# Reading the interface of a minibinder for acyl carrier protein

The starting design is a helical minibinder of 92 residues, and its target is an acyl carrier protein from Chloroflexota. Every structure and outcome below is a prediction from modeling, not a measurement.

Target sequence: MNGASILETTDTQITDKVRDVLAATFNVDASEVSPELEFGDLPQWDSMGHMDVMMALEESFGFEINAETISDLTSIALIVEHVNRKK

Starting design: NKEFKKEFLKELKKILKKPGIEEFLSQFPDLDFYIKAFLIYALKAAEEEDEDEAIRKAAREIIEEAQKDENLSEEEKEKITELFQRIIEAVQ

In silico complex, binder last:
């Protein structure tokens, strides 16, 4: 059994959940929220939208809202990585 | 704690949505960069100050940094100063 397959499946599931949270936050379809999306790639993901994203992520995953997470969690990949560290 | 930080972020959003501030931001979308910096500074300041003073301190720091930035035009410095003065006044 190849260990890489298990990790990819877990990351894909978390990525899809993060995409759904952002799509709901921005009121757009999930197909508009690519796994590679970054702050500024959508007009909805500006500084005001980022506040909404952080509040939604706190509600969905229990993320801490502070200067570090506001500064660091600026792409879906970085958000997924943060989820993986927090369990 | 998490509830405090979430409530602080809601307050920041409410301030930024006030008509004089929201309209100014819509006219000058390049200022969004400074709003992101403001959020970071305000969250840091709130670790040691009450919420209203944290907001005023963060806004003053942005104004001071903009005034020192030789890469900004005088027009850009005036827009940044105006925006963050409106934020300071909104906090009462």
């Amino acid at each position: 059994m190849n260990g890489a397959s298990i990790l990819e499946t877990t990351d894909t599931q978390i990525t899809d959940k993060v995409r759904d949270v952002l799509a709901a936050t921005f009121n757009v379809d999930a197909s508009e929220v690519s796994p590679e999306l970054e702050f500024g790639d959508l007009p909805q993901w500006d500084s005001m939208g980022h506040m909404d994203v952080m509040m939604a992520l706190e509600e969905s995953f229990g993320f801490e809202i502070n200067a570090e997470t506001i500064s660091d969690l600026t792409s879906i990949a970085l958000i997924v990585e943060h989820v993986n560290r927090k369990k | 704690n998490k509830e405090f930080k979430k409530e602080f972020l809601k307050e920041l959003k409410k301030i930024l949505k006030k008509p004089g501030i929201e309209e100014f931001l819509s006219q000058f979308p390049d200022l969004d960069f400074y709003i992101k910096a403001f959020l970071i500074y305000a969250l840091k300041a709130a670790e040691e100050e009450d919420e209203d003073e944290a907001i005023r301190k963060a806004a003053r720091e942005i104004i001071e940094e903009a005034q020192k930035d030789e890469n900004l035009s005088e027009e850009e410095k005036e827009k940044i100063t105006e925006l963050f003065q409106r934020i300071i006044e909104a906090v009462q």

The binder meets the target with helices 1 and 3. On helix 1, L9, K13 and L16 surround target M51, while K6 and K13 form salt bridges with target E58 and D52, respectively. On helix 3, D32 and K36 hydrogen-bond to target S47, L39 rests against target M51, and I40 and L43 cover the target's short helix from A67 to S71.

## Variant 1

What happens with L43M, on helix 3?

Result: It scores above the starting design and becomes the best design so far. Methionine touches target N66, A67 and I70, just as leucine did, and binder D32 gains contact with target D46. The flexible, unbranched chain may fit this largely nonpolar patch more comfortably.

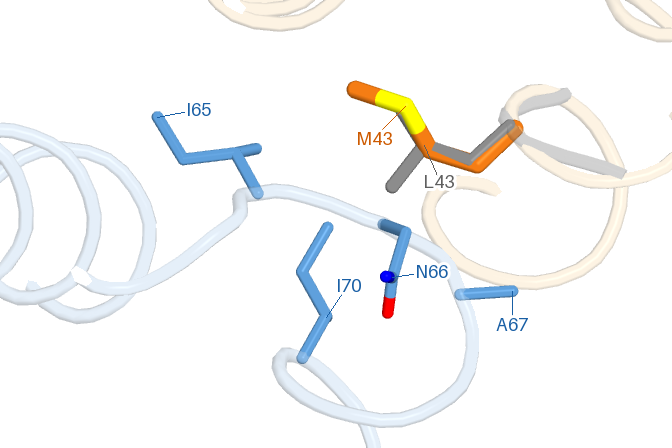
L43M beside target I65, N66, A67 and I70, with the old side chain gray, the new one orange and target residues blue. These views use one predicted model apiece and draw its polar contacts as dashes; the text follows the consensus of the predictions, so the two can differ.

## Variant 2

How does the design respond to K2Q on helix 1 with D30A and E48T on helix 3?

Result: It scores far below the best design so far, and the model cannot place it reliably. K2 only grazed target E64, and D30 and E48 had no lasting target contacts, so the interface offers little explanation.

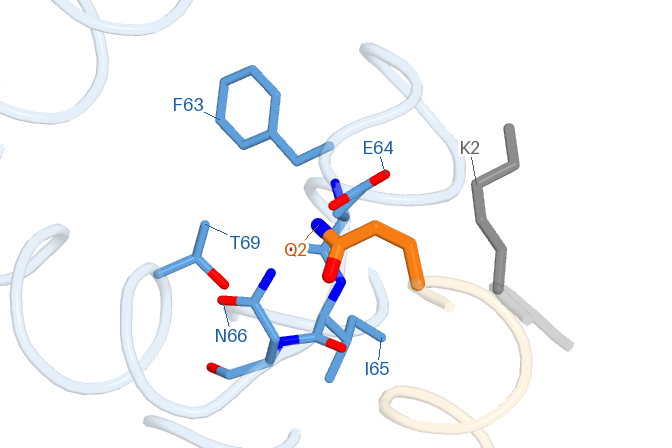
K2Q, with the variant overlaid on the earlier pose, near target E64, I65 and N66.

## Variant 3

What follows from D32T, on helix 3?

Result: The variant scores below the best design so far. Aspartate lay against target D46, despite their like charges, and against target S47. Threonine keeps the side-chain hydrogen bonds to target S47, but the close packing goes, as do the bonds from the binder backbone at 32 and 36. Aspartate may suit this site better than its charge suggests.

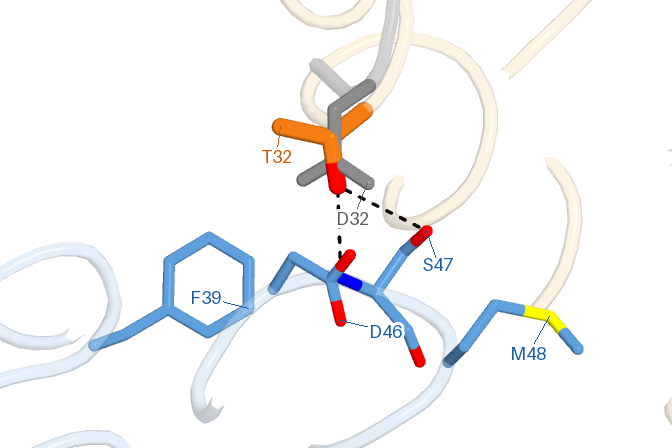
D32T beside target D46, S47 and M48.

## Variant 4

How do D32V, I40K and K44N fare together on helix 3?

Result: They score far below the best design so far, with no dependable binding position. Valine's side chain cannot hydrogen-bond to target S47, lysine brings charge where I40 met target S71, and K44 had only brushed target A67. The first two are plausible causes, but neither is isolated.

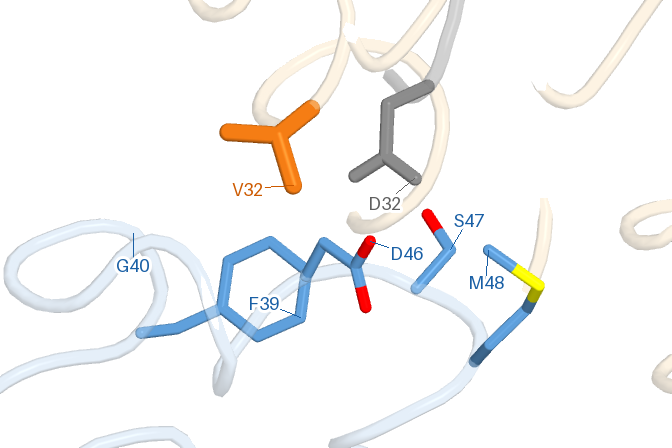
D32V with target F39, D46, S47 and M48.

## Variant 5

What does I21V do on helix 2?

Result: It scores about level with the best design so far and is not kept. Neither side chain holds a contact with the target, which probably explains why trimming a methyl group matters little.

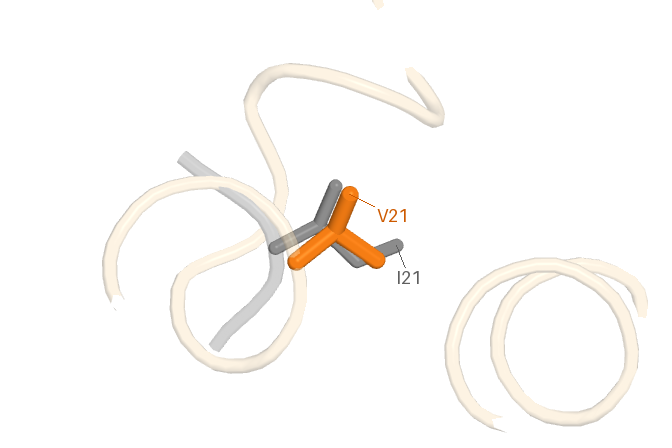
I21V, with no target residue near enough to draw.

## Variant 6

What is the effect of D32N?

Result: It scores far below the best design so far. Asparagine, similar in shape but neutral, retains the packing and side-chain hydrogen bonds at target S47. The bonds from the binder backbone at 32 and 36 disappear, however, and binder K5 leaves target I65. Removing the like charge beside target D46 brings no predicted gain.

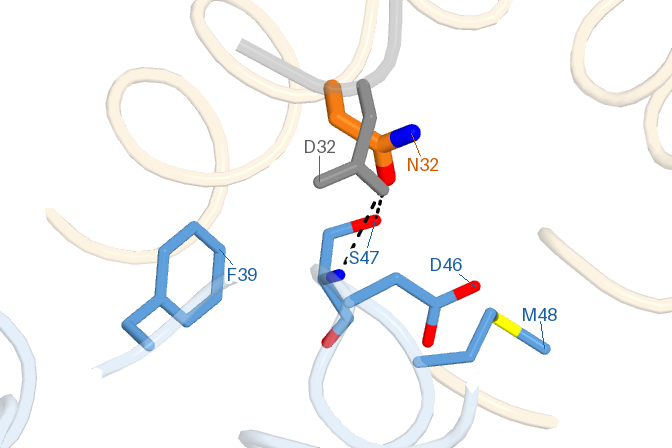
D32N beside target D46, S47 and M48.

## Variant 7

Where does K5H, on helix 1, leave the design?

Result: It is roughly tied with the best design so far, so K5 stays. Histidine keeps lysine's contact with target I65 and adds a hydrogen bond to that residue's backbone, while binder M43 also reaches it. A new bond may simply repay the cost of displacing water.

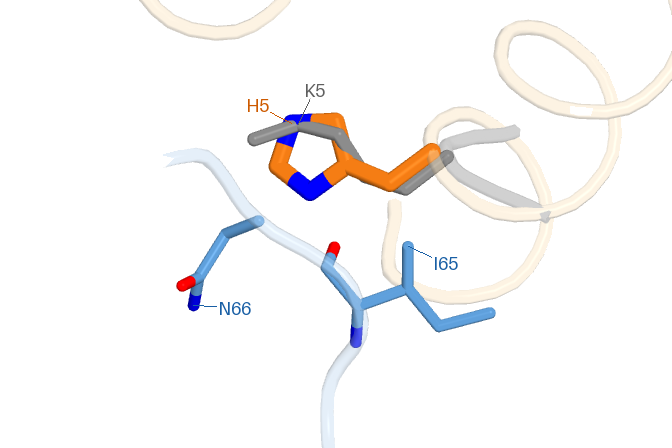
K5H beside target I65 and N66.

## Variant 8

How does K44I fare on helix 3?

Result: It makes no clear difference, and K44 stays. Isoleucine settles against target A67, which lysine only skimmed. Alanine probably offers too little surface for this contact to count.

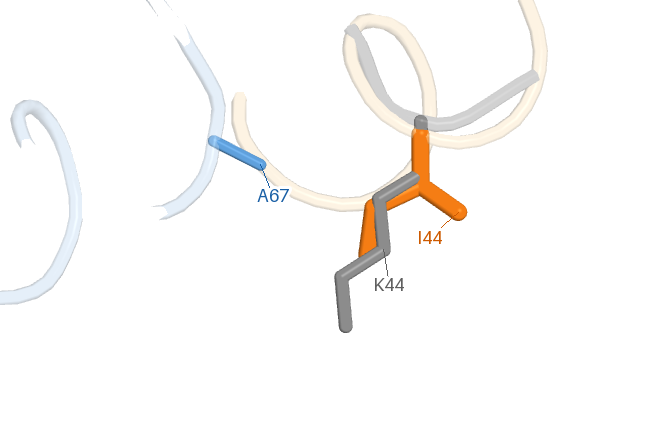
K44I beside target A67.

## Variant 9

What happens with L9Y, on helix 1?

Result: It scores far below the best design so far. Leucine lay against target M51 and I65. Tyrosine touches target M51 and M55 instead, and hydrogen-bonds to target D52 and the backbone of target M48. Meanwhile binder K6 loses target E58 and I65, and binder L16 loses target M51. The large ring appears to disturb its neighbors more than its new bonds are worth.

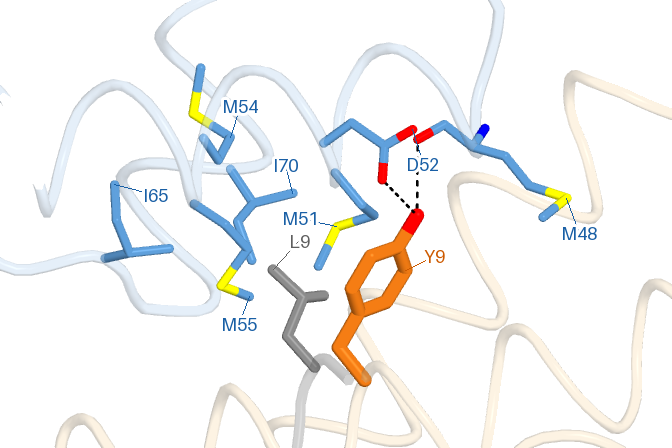
L9Y among target M48, M51, D52, M55 and I65.

## Variant 10

What comes of I40W, on helix 3?

Result: This variant scores far below the best design so far. Tryptophan trades isoleucine's contact with target S71 for one with target A67. Although binder K13 and M43 gain contacts, the ring may be too bulky to sit well against this short target helix.

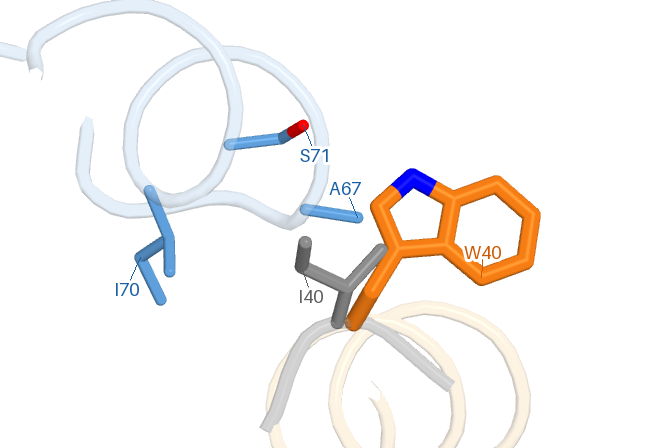
I40W beside target A67, I70 and S71.

## Variant 11

What does K36T do on helix 3?

Result: It scores about the same as the best design so far and is not kept. Lysine leaned on target F39, whereas threonine hardly reaches target F39 or S47. The bonds from the binder backbone at 32 and 36 to target S47 both go, so their loss alone is unlikely to explain the D32 results.

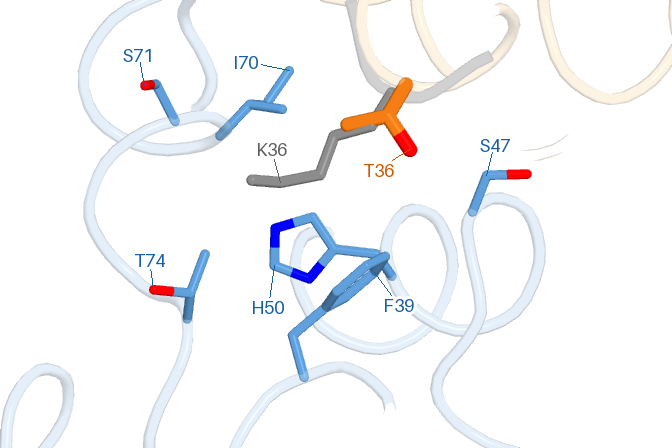
K36T near target F39, S47 and H50.

## Variant 12

How do L12I and K13E on helix 1 fare with the reversion M43L?

Result: The combination scores far below the best design so far and yields no trustworthy complex. L12 had only slight contact with target M51, but K13 lay along target M48 and M51 and paired with target D52. Glutamate would be expected to repel that aspartate, although undoing L43M and changing L12 may contribute.

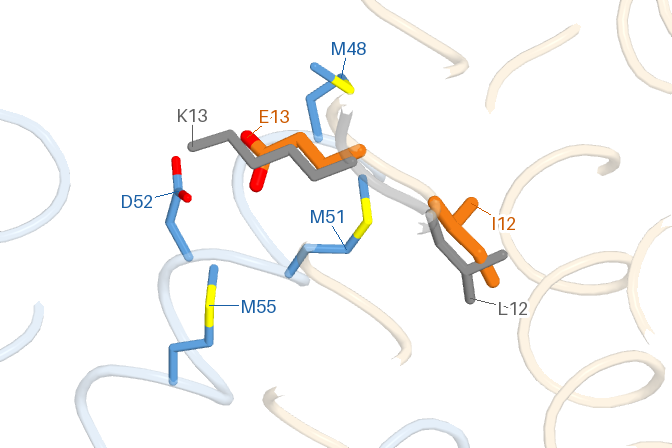
K13E and L12I, with the variant overlaid on the earlier pose, near target M48, M51 and D52.

## Variant 13

What follows from L9T on helix 1 with K36H and K44R on helix 3?

Result: Together they score level with the best design so far, and none is kept. T9 holds target M51 but exchanges target I65 for M55. H36 preserves the contacts with target F39 and S47, and R44 rests on target A67. Position 9 seems to accept a smaller residue more readily than a ring, though the other replacements could mask a cost.

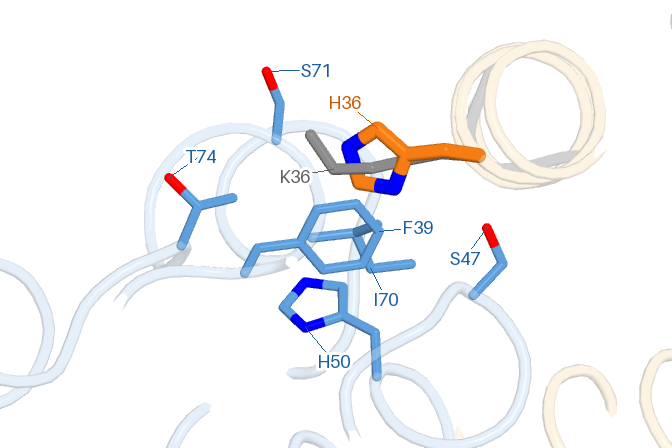
K36H near target F39, S47 and H50.

## Variant 14

How does the design respond to D32Q?

Result: It scores below the best design so far. Glutamine still touches target D46 and S47 and keeps the side-chain hydrogen bonds, but the bonds from the binder backbone at 32 and 36 are lost. Every neutral replacement of D32 has fallen short, suggesting that the carboxylate matters, although the contacts do not fully show why.

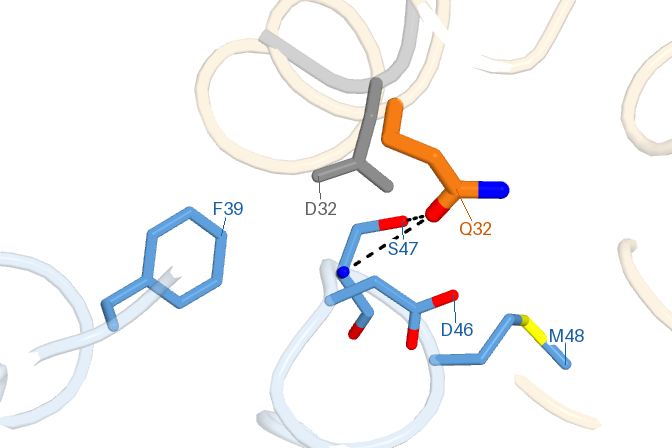
D32Q beside target D46, S47 and M48.

## Variant 15

What is the effect of K13Q, on helix 1?

Result: It scores below the best design so far. Glutamine stays against target M51, but loses target M48 and replaces the salt bridge to target D52 with a hydrogen bond. Lysine probably serves twice here, with its carbon chain covering methionines and its charged tip meeting the aspartate.

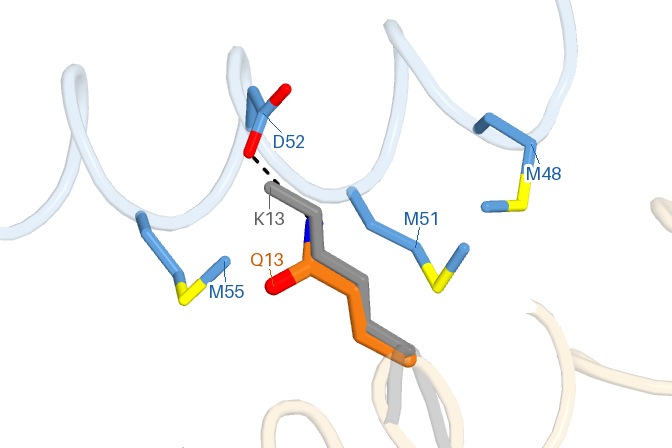
K13Q beside target M48, M51 and D52.

## Variant 16

Where do K5N and K13R on helix 1, with L39F on helix 3, leave the design?

Result: They score on a par with the best design so far and are not carried forward. N5 swaps packing against target I65 for a hydrogen bond to its backbone. R13 keeps lysine's methionine contacts and salt bridge, consistent with a preference for a long, positive side chain. F39 of the binder reaches target M48 as well as M51, while binder L16 loses target M51, so gains and losses may cancel.

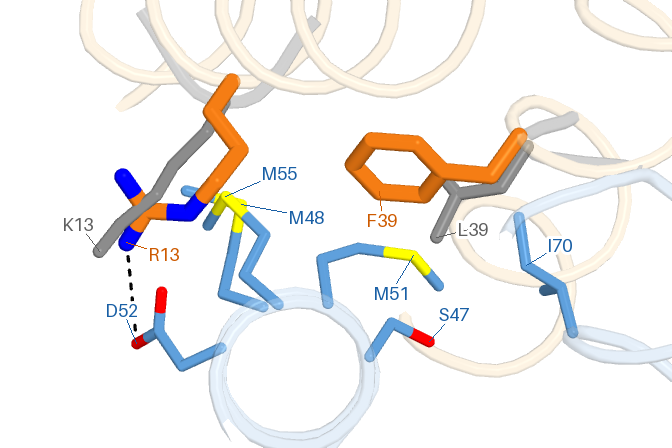
K13R and L39F near target M48, M51 and D52.

## Variant 17

What happens with K6R on helix 1, F24L on helix 2 and K36L on helix 3?

Result: The variant scores above the best design so far and replaces it. R6 keeps the salt bridge to target E58 and shifts from target I65 to target M55, touching it and hydrogen-bonding to its backbone. L36 preserves the contacts with target F39 and S47, offering that aromatic ring a nonpolar partner. Position 24 stays off the interface, and binder I40 gains target I70. R6 and L36 are plausible contributors, but no variant separates the three replacements.

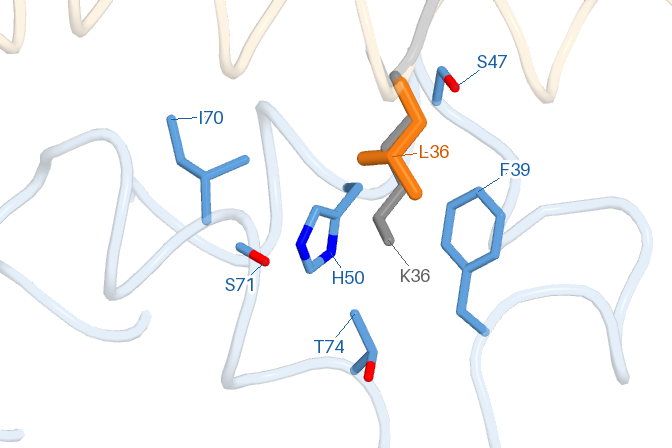
K36L near target F39, S47 and H50.

## The final design and what the target wants

Variant 17 is the best overall. It carries K6R, F24L, K36L and L43M, scores far above the starting design, and has a confidently predicted interface.

Final design: NKEFKREFLKELKKILKKPGIEELLSQFPDLDFYILAFLIYAMKAAEEEDEDEAIRKAAREIIEEAQKDENLSEEEKEKITELFQRIIEAVQ

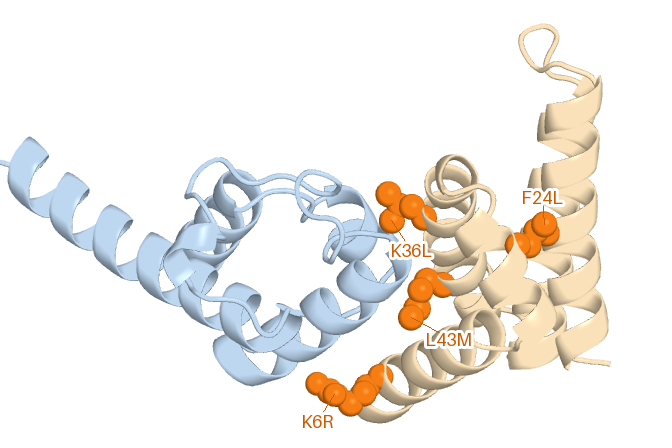
The final complex, with the target pale blue, the binder pale orange and the side chains changed from the start as orange spheres.

The predictions favor covering target M48 and M51 with binder leucines at 9, 16 and 39, flanked by long, positive side chains. Lysine or arginine at 13 pairs with target D52, and at 6 with target E58.

On helix 3, they favor aspartate at 32 against target S47, isoleucine at 40 against target I70 and S71, and methionine at 43 against target A67 and I70. The final design has leucine at 36 beside target F39, though that position appears tolerant, as do 5, 21 and 44.

For predicted binding, avoid large rings at 9 and 40, loss of positive charge at 13, and neutral replacements of D32. An extra hydrogen bond or contact is not, by itself, a sign of a better design.